A minibinder for the sulfur relay protein TusB/DsrH

The starting design is a helical minibinder of 94 residues, set against TusB/DsrH from Aquificota.

Target sequence: MVNTVWLIKRPADFPEADMLEKEDMIILIQDAVIRVPIIENWAACREDAVARNIKIPEDKLLNYEDIIDIIEKAEKVIVW

Starting binder sequence: MAKRKKLVEVKGGELTKELTQFFIKAAKKILEEAIEKGKEDAAKEIAKRIFDFFVEFADPVNHVEYSSPERDEEVEEFADELIEILEKFIKAKQ

Predicted complex (target, then binder):
Amino acid sequence: MVNTVWLIKRPADFPEADMLEKEDMIILIQDAVIRVPIIENWAACREDAVARNIKIPEDKLLNYEDIIDIIEKAEKVIVW
Amino acid sequence: MAKRKKLVEVKGGELTKELTQFFIKAAKKILEEAIEKGKEDAAKEIAKRIFDFFVEFADPVNHVEYSSPERDEEVEEFADELIEILEKFIKAKQ
């Protein structure tokens, strides 16, 4: 189960590695879709990637409904 | 009292968690009713608008510049109005 979901909207402004816990998940939204994170558990907003012509693997893309469902089940949500 | 501590250490806050659950509950209720009534396109657009609003409200940049207890109350009033409008939209025939 996901502990903290980090909604990252700025590509230059990622949380430091020691702030991330093993069960945390990064979801790239808005401009952040241009920067691939170094952790394993990440995804990106499909609509934002398409709008910016950013190529992201299909298994990492989520639509808005998917993101809402993930946020609902997470212990904590942070917009970064 | 402790506002400076929040700005330095975390770009999100405890307040975001409570309002997050409120917006998610409202979005899912509206989506379920719209899908049941065959209005899936409208439901997807509504979900997008609720998500966009949540992200902008929860963004710590907006909190830092405009943070106040009054802002939380205004957001709750706005969300109540939005839900009321969307429920009327879902019940009305197109």
């Amino acid at each position: 189960m996901v502990n903290t979901v980090w909604l990252i909207k700025r590509p230059a402004d990622f949380p430091e590695a020691d702030m991330l816990e093993k069960e945390d998940m990064i979801i790239l939204i808005q401009d952040a879709v241009i920067r691939v994170p170094i952790i394993e558990n990440w995804a990106a907003c499909r609509e934002d990637a398409v709008a910016r012509n950013i190529k992201i693997p299909e298994d990492k893309l989520l639509n808005y409904e998917d993101i809402i469902d993930i946020i609902e089940k997470a212990e904590k949500v942070i917009v970064w | 009292m402790a506002k400076r501590k929040k700005l330095v250490e975390v770009k999100g806050g405890e307040l975001t968690k409570e309002l997050t659950q409120f917006f998610i509950k409202a979005a899912k209720k509206i989506l379920e009713e719209a899908i049941e009534k065959g209005k899936e396109d409208a439901a997807k657009e509504i979900a997008k608008r609720i998500f966009d609003f949540f992200v902008e409200f929860a963004d710590p940049v907006n909190h830092v510049e405009y943070s106040s207890p009054e802002r939380d109350e205004e957001v709750e009033e706005f969300a109540d109005e939005l839900i009321e409008i969307l429920e009327k939209f879902i019940k009305a025939k197109q």

The binder's second and third helices lie against a target helix and the neighboring strands and loops. From the second, Ile24 rests on target Ile71 and Glu72, and Lys28 forms salt bridges with target Asp69 and Glu72. From the third, Lys48, Phe51, Val55 and Ala58 cover target Tyr64, Ile67, Ile29 and Val79. Binder Glu56 and Asp59 pair with target Lys9, and Asp59 also with target Arg10.

Every structure and binding effect here is computed, and none is measured. Each mutant is built on and compared with the template, the best design so far. Target residues are identified as such, and all others are the binder's.

1. Problem: Val61, in a loop, only grazes target Arg10. What does Val61Ile do? Solution: Computed binding stays about the same, and the template stands. The longer isoleucine settles against target Arg10, but covering a flexible, charged side chain probably earns little.

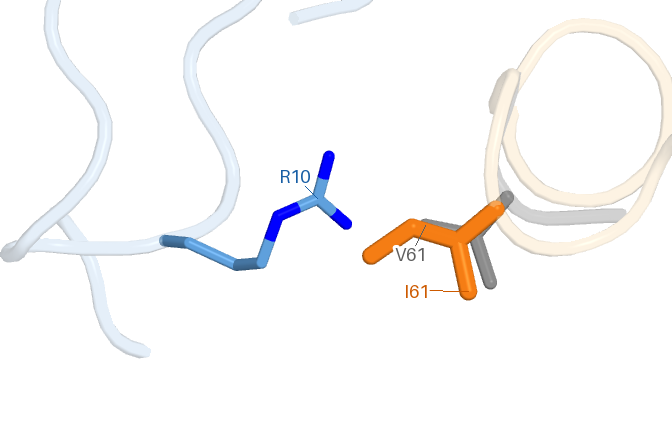
Val61Ile beside target Arg10, with the old side chain gray, the new one orange and target residues blue. Throughout, dashed lines are the polar contacts of just the one model drawn; a bond that most other predictions lack is treated as absent in the text.

2. Problem: Val55, in the third helix, leans on target Ile29. How does Val55Leu fare? Solution: Computed binding goes down, so valine stays. The mutant has no reliable modelled placement on the target. Leucine is also hydrophobic but reaches farther, which suggests that space here is limited.

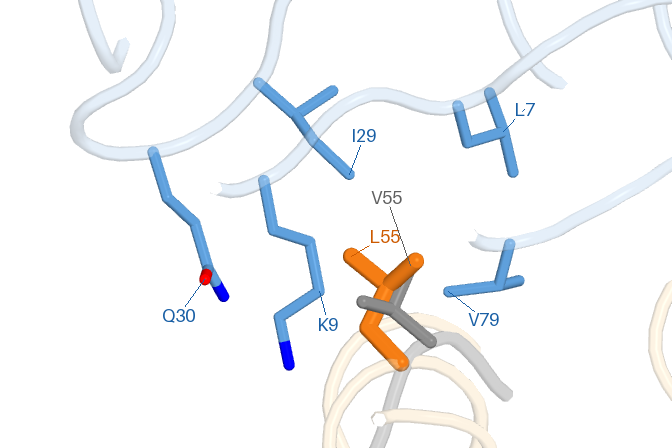
Val55Leu near target Leu7, Lys9, Ile29, Gln30 and Val79.

3. Problem: Phe51, in the third helix, lies against target Tyr64 and Ile67. What follows from Phe51Val? Solution: Computed binding goes up, and this mutant becomes the template. Val51 keeps both partners and adds target Ile68, which Ile50 now touches too, while Lys17 meets target Glu75. The salt bridges from Glu56 to target Lys9 and from Asp59 to target Arg10 are lost. Removing the ring may let the helices sit closer, a gain that apparently outweighs those ion pairs.

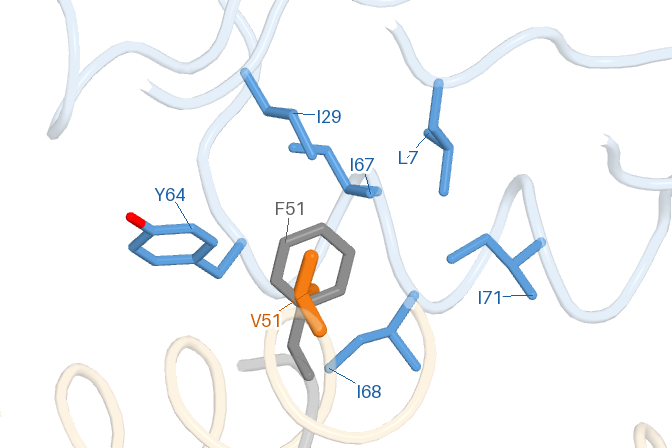
Phe51Val among target residues including Tyr64, Ile67 and Ile68.

4. Problem: Neither Lys5, in the first helix, nor Lys11, in the following loop, has a lasting target contact. What happens with Lys5Glu and Lys11Ala? Solution: There is little change in computed binding, and neither substitution is kept. Both positions remain off the target, which may explain the tolerance, although Lys17 stops packing against target Glu75.

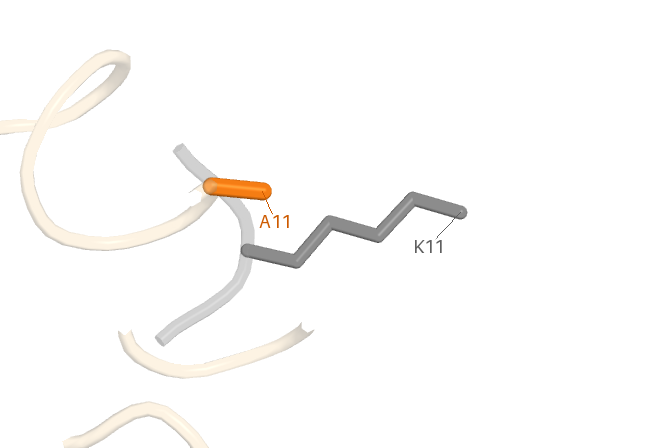
Lys11Ala, with no target residue near enough to draw.

5. Problem: Val8, in the first helix, makes no consistent contact with the target. What is the effect of Val8Ile? Solution: Computed binding holds roughly level, leaving the template unchanged. Isoleucine does not engage the target either, so its extra carbon seems to matter little.

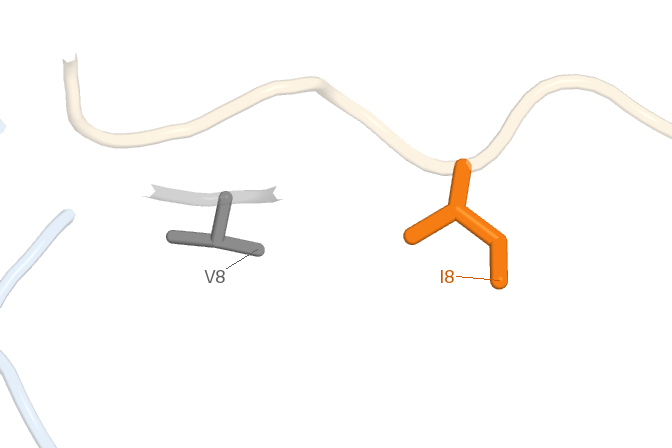
Val8Ile, with the old binder overlaid on the new pose and no target residue within drawing range.

6. Problem: In the third helix, Lys48 rests on target Tyr64, and Phe54 on target Leu7, Ile71 and Val77. What do Lys48Arg and Phe54Tyr do together? Solution: The pair sends computed binding up, and both enter the template. Each keeps the same partners, while a salt bridge from Lys17 to target Glu75 is lost. Arginine's flat tip can suit an aromatic ring, and tyrosine preserves the ring on the hydrophobic patch. Still, the contacts do not explain the gain, and neither substitution can be credited alone.

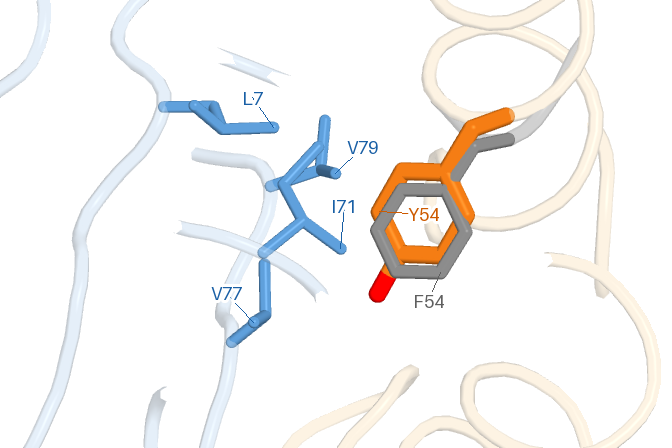
Phe54Tyr beside target Leu7, Ile71, Val77 and Val79.

7. Problem: Ile50, in the third helix, touches target Ile68, and the loop residue Asp59 pairs with target Lys9. What comes of Ile50Lys with Asp59Ile? Solution: Computed binding goes down sharply, and the mutant is discarded. No dependable bound arrangement emerges. One substitution puts a charge at a hydrophobic contact and the other removes a salt bridge's acid, so either could be responsible.

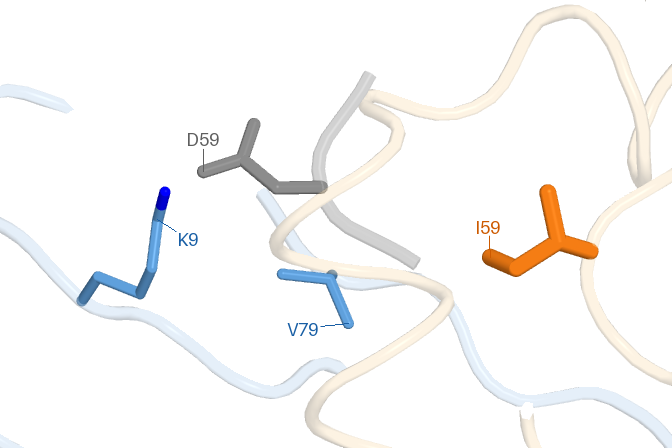
Asp59Ile near target Lys9 and Val79, with the mutant overlaid on the template's pose.

8. Problem: The loop residue Thr16 has no regular target partner, while Arg48 lies on target Tyr64. How do Thr16Ile and Arg48Tyr fare? Solution: With these two, computed binding goes down, and the template is retained. Tyr48 still meets target Tyr64 and Ile16 stays clear, but the binder shifts. Arg4 now reaches target Asp13 and Trp80, and Lys5 reaches target Met19, while Gln21 loses its hydrogen bond to the backbone of target Glu72. The new contacts apparently do not repay the displacement.

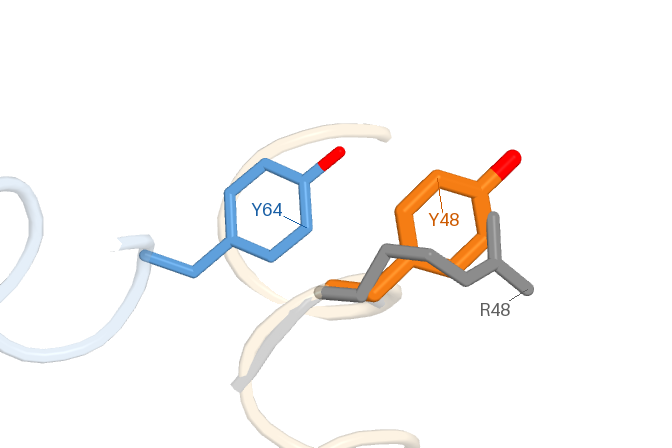
Arg48Tyr next to target Tyr64.

9. Problem: Ala58, at the end of the third helix, sits against target Val79. What does Ala58Gly do? Solution: Computed binding goes down, so alanine remains. Glycine hardly reaches target Val79, and Ile24 leaves target Ile68, though Lys28 gains packing on target Glu72. The methyl group probably fills a useful space, and glycine may also loosen the helix.

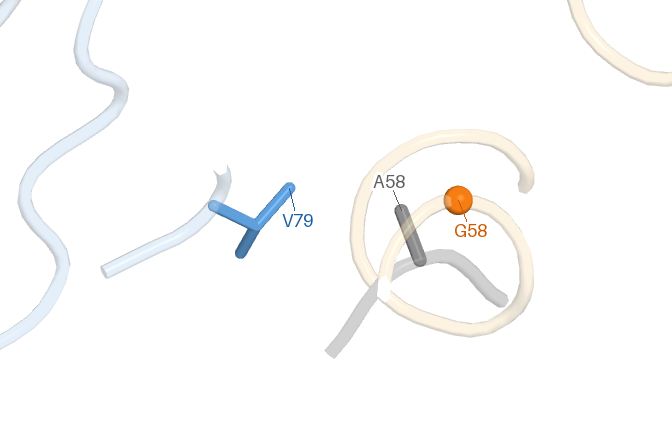
Ala58Gly next to target Val79.

10. Problem: Thr16 lacks a stable target contact, and Arg48 covers target Tyr64. What results from Thr16Ala with Arg48Ala? Solution: Computed binding goes down a long way, and neither is adopted. The modelled placement becomes uncertain. Losing the long side chain over target Tyr64 is a plausible cause, but an effect of Thr16 on its own loop cannot be excluded.

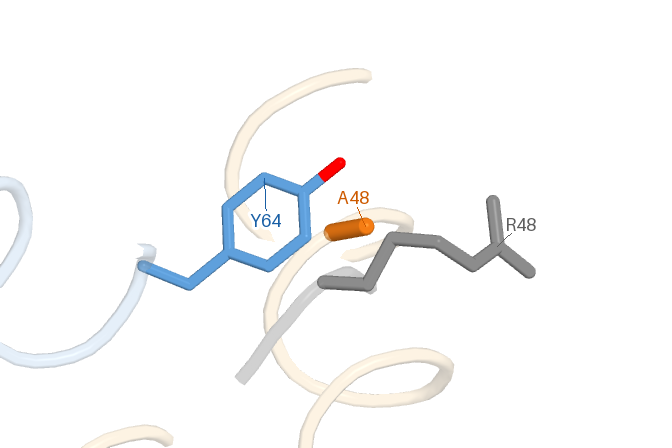
Arg48Ala next to target Tyr64.

11. Problem: Gly12, in a loop, has no persistent target contact, Val55 touches target Lys9 and Ile29, and Asp59 pairs with target Lys9. What about Gly12Phe, Val55Trp and Asp59Trp together? Solution: The template stands, as computed binding goes down steeply. The complex has no trustworthy geometry. Crowding at position 55 would agree with the leucine result, but the removed acid and the stiffer loop could also contribute.

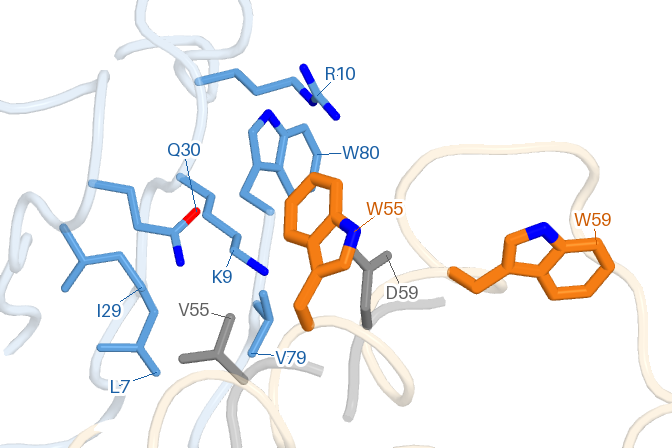
Val55Trp and Asp59Trp near target residues including Lys9, Arg10, Ile29 and Val79.

12. Problem: Lys17, in the second helix, brushes target Ala74 and Glu75. Ile24 contacts target Ile68, Ile71 and Glu72, and Tyr54 contacts target Leu7, Ile71 and Val77. What do Lys17Met, Ile24Thr and Tyr54Trp do? Solution: Computed binding goes down greatly, and all three are dropped. Met17 is off the target, Thr24 keeps only target Glu72, and Trp54 loses target Leu7. Gln21's hydrogen bond also disappears. Poorer hydrophobic packing is a likely cause, though the blame cannot be divided.

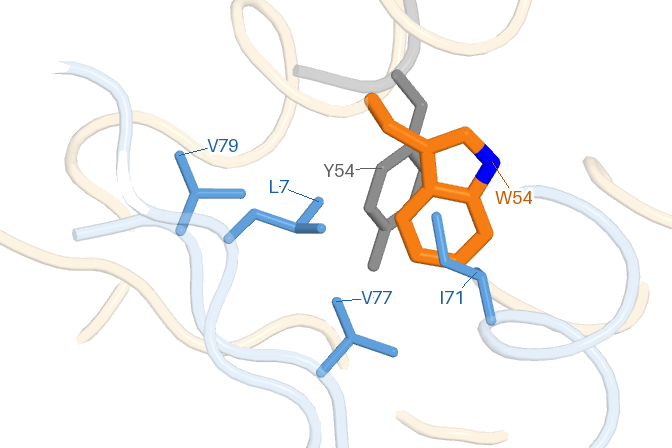
Tyr54Trp beside target Leu7, Ile71, Val77 and Val79.

13. Problem: Ile24 nestles against target Ile68, Ile71 and Glu72. What does Ile24Arg do alone? Solution: Down goes computed binding, by a wide margin, so isoleucine stays. Arginine touches only target Glu72, Gln21 loses its hydrogen bond, and Lys28 comes off target Ile68. Despite the nearby acid, this spot seems to need a compact hydrophobic group.

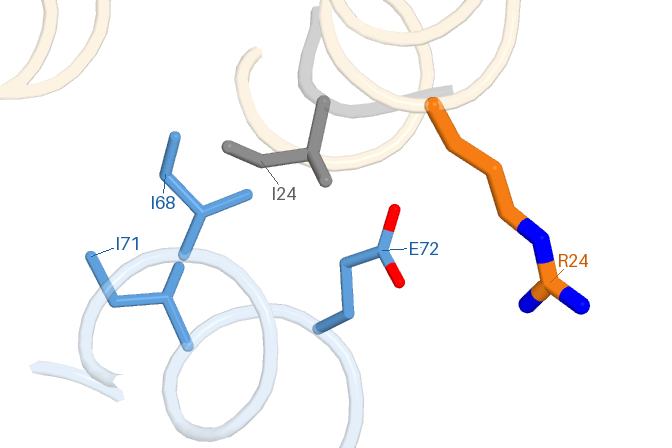
Ile24Arg beside target Ile68, Ile71 and Glu72.

14. Problem: With Ile24 on those same three target residues, what is the effect of Ile24Trp? Solution: Computed binding goes down heavily, and the template is unchanged. The binder moves, leaving tryptophan without a lasting contact. Gln21's hydrogen bond is gone, and Lys28 loses both target Ile68 and its salt bridge to target Asp69. The ring system is probably too bulky, so hydrophobicity alone seems insufficient.

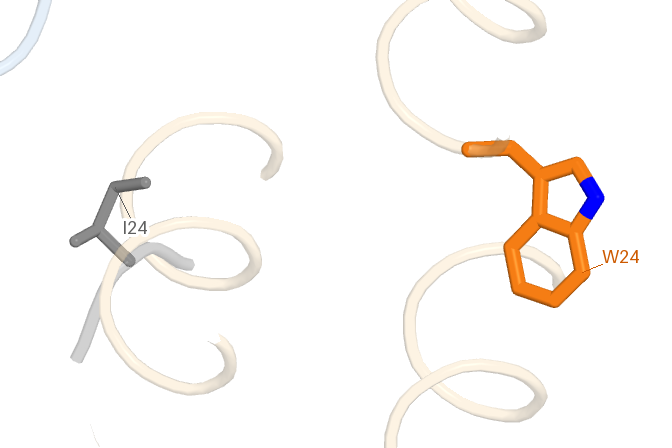
Ile24Trp, with the old binder overlaid on the new pose and no target residue close enough to show.

15. Problem: Gln21 hydrogen-bonds to the backbone of target Glu72. Lys28 touches target Ile68 and pairs with target Asp69 and Glu72, while Tyr54 covers target Leu7, Ile71 and Val77. How do Gln21Met, Lys28Asp and Tyr54Lys fare? Solution: Computed binding goes far down, and none is retained. No convincing docked position is found. Methionine cannot supply that hydrogen bond, aspartate faces acids, and lysine brings charge to a hydrophobic patch, so any of them could be costly.

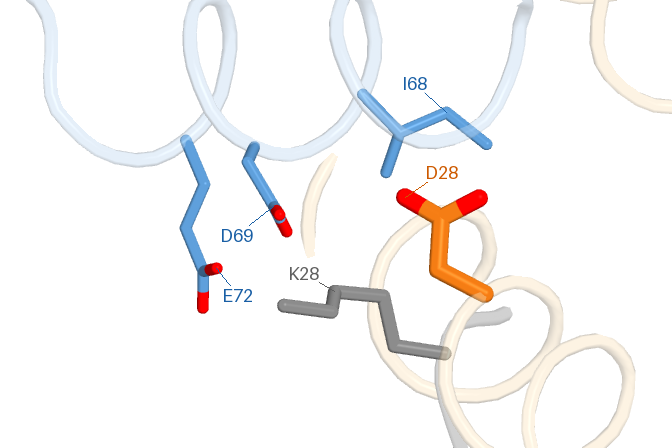
Lys28Asp near target Ile68, Asp69 and Glu72, with the mutant overlaid on the template's pose.

16. Problem: Val8 stays off the target, while in the second helix Thr20 skims target Ile71 and Ile35 skims target Glu65. What follows from Val8Ile, Thr20Lys and Ile35Lys? Solution: Computed binding goes up, and all three join the template. Lys20 lies along target Ile71 and hydrogen-bonds to the backbones of target Ile71 and Ala74. Lys35 rests on target Glu65 and forms a salt bridge with it. Lys17 pairs with target Glu75 and Tyr54 adds target Val79, though Ile24 loses target Ile68. Ile8 still has no target partner and made little difference alone earlier. The lysines are therefore the likelier contributors, suiting an acidic helix and the carbonyls at its end, but neither is tested separately.

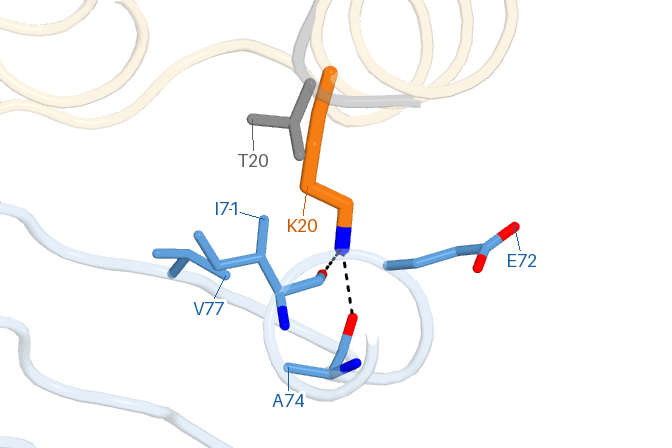
Thr20Lys near target Ile71, Glu72, Ala74 and Val77.

17. Problem: Ile24 contacts target Ile71 and Glu72, Ala58 contacts target Val79, and Pro69, in the fourth helix, has no steady partner on the target. What do Ile24Leu, Ala58Gln and Pro69Glu do? Solution: The trio takes computed binding down and is set aside. Leu24 keeps only target Glu72, Gln58 still meets target Val79, and Glu69 stays clear. Lys20 gains target Glu72, but Tyr54 leaves target Val79. A looser hydrophobic fit may be responsible, with no single substitution isolated.

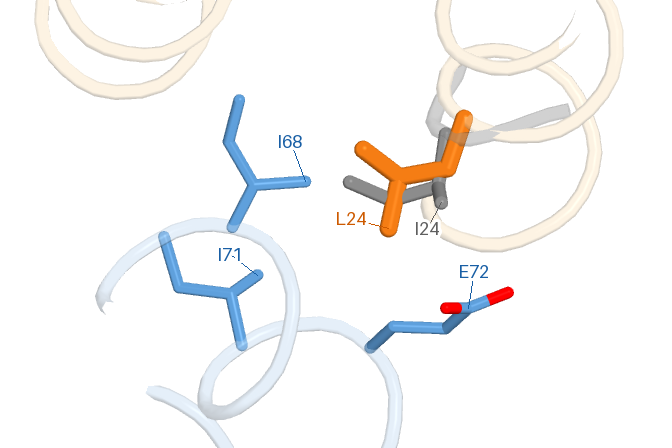
Ile24Leu beside target Ile68, Ile71 and Glu72, in the mutant that also carries Ala58Gln and Pro69Glu.

18. Problem: In this template Lys11 rests on target Trp80, and Ile24 on target Ile71 and Glu72. What happens with Lys11Ala and Ile24Leu? Solution: Computed binding goes down, and the template stands. Ala11 loses target Trp80, Leu24 keeps both partners, and Lys20 adds a hydrogen bond to the backbone of target Glu72. Lys11Ala was tolerated in mutant 4, when the lysine had no target contact to lose. It may matter now, or leucine's shape may fit less well.

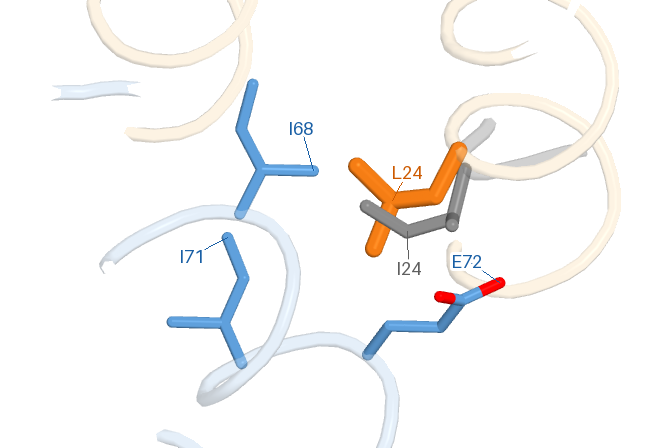
Ile24Leu beside target Ile68, Ile71 and Glu72, in the mutant that also carries Lys11Ala.

The best design overall is mutant 16, carrying Val8Ile, Thr20Lys, Ile35Lys, Lys48Arg, Phe51Val and Phe54Tyr. Its computed binding is far above that of the starting design, and its interface is predicted with confidence.

Final binder sequence: MAKRKKLIEVKGGELTKELKQFFIKAAKKILEEAKEKGKEDAAKEIARRIVDFYVEFADPVNHVEYSSPERDEEVEEFADELIEILEKFIKAKQ

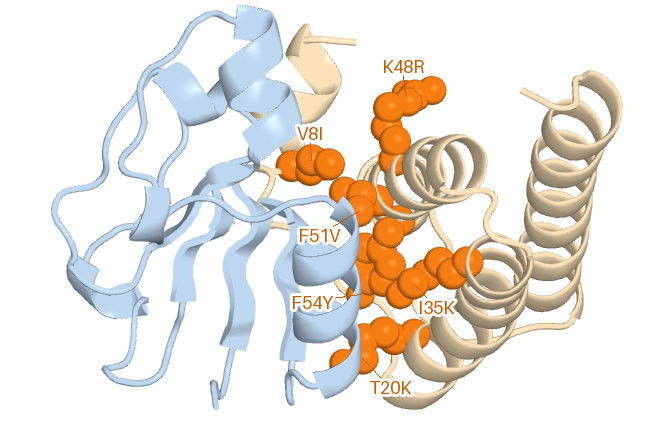
The final complex, with the target pale blue, the binder pale orange and side chains that differ from the start as orange spheres.

For this target, the predictions favor closely fitted packing at the center. That means Ile24 on target Ile71, valine rather than phenylalanine at 51 on target Tyr64, Ile67 and Ile68, and hydrophobic Ile50 beside it. Tyr54 spreads a ring over target Leu7, Ile71, Val77 and Val79, while small Val55 and Ala58 meet target Ile29 and Val79. Long, basic Arg48 covers target Tyr64.

Around the edge, the predictions favor positive charges and hydrogen-bond donors. Lys17, Lys28 and Lys35 pair with target Glu75, Asp69, Glu72 and Glu65, while Lys20 and Gln21 bond to the backbone at the end of the target helix. In the binder's first loop, Lys11 rests on target Trp80 and Gly13 makes a backbone hydrogen bond with target Val79.

The clearest things to avoid are charge or bulk at 24, a larger side chain at 55, and glycine at 58. Charges at 50 or 54, an acid at 28 and alanine at 48 also look unfavorable in the predictions, though each is seen only alongside other substitutions.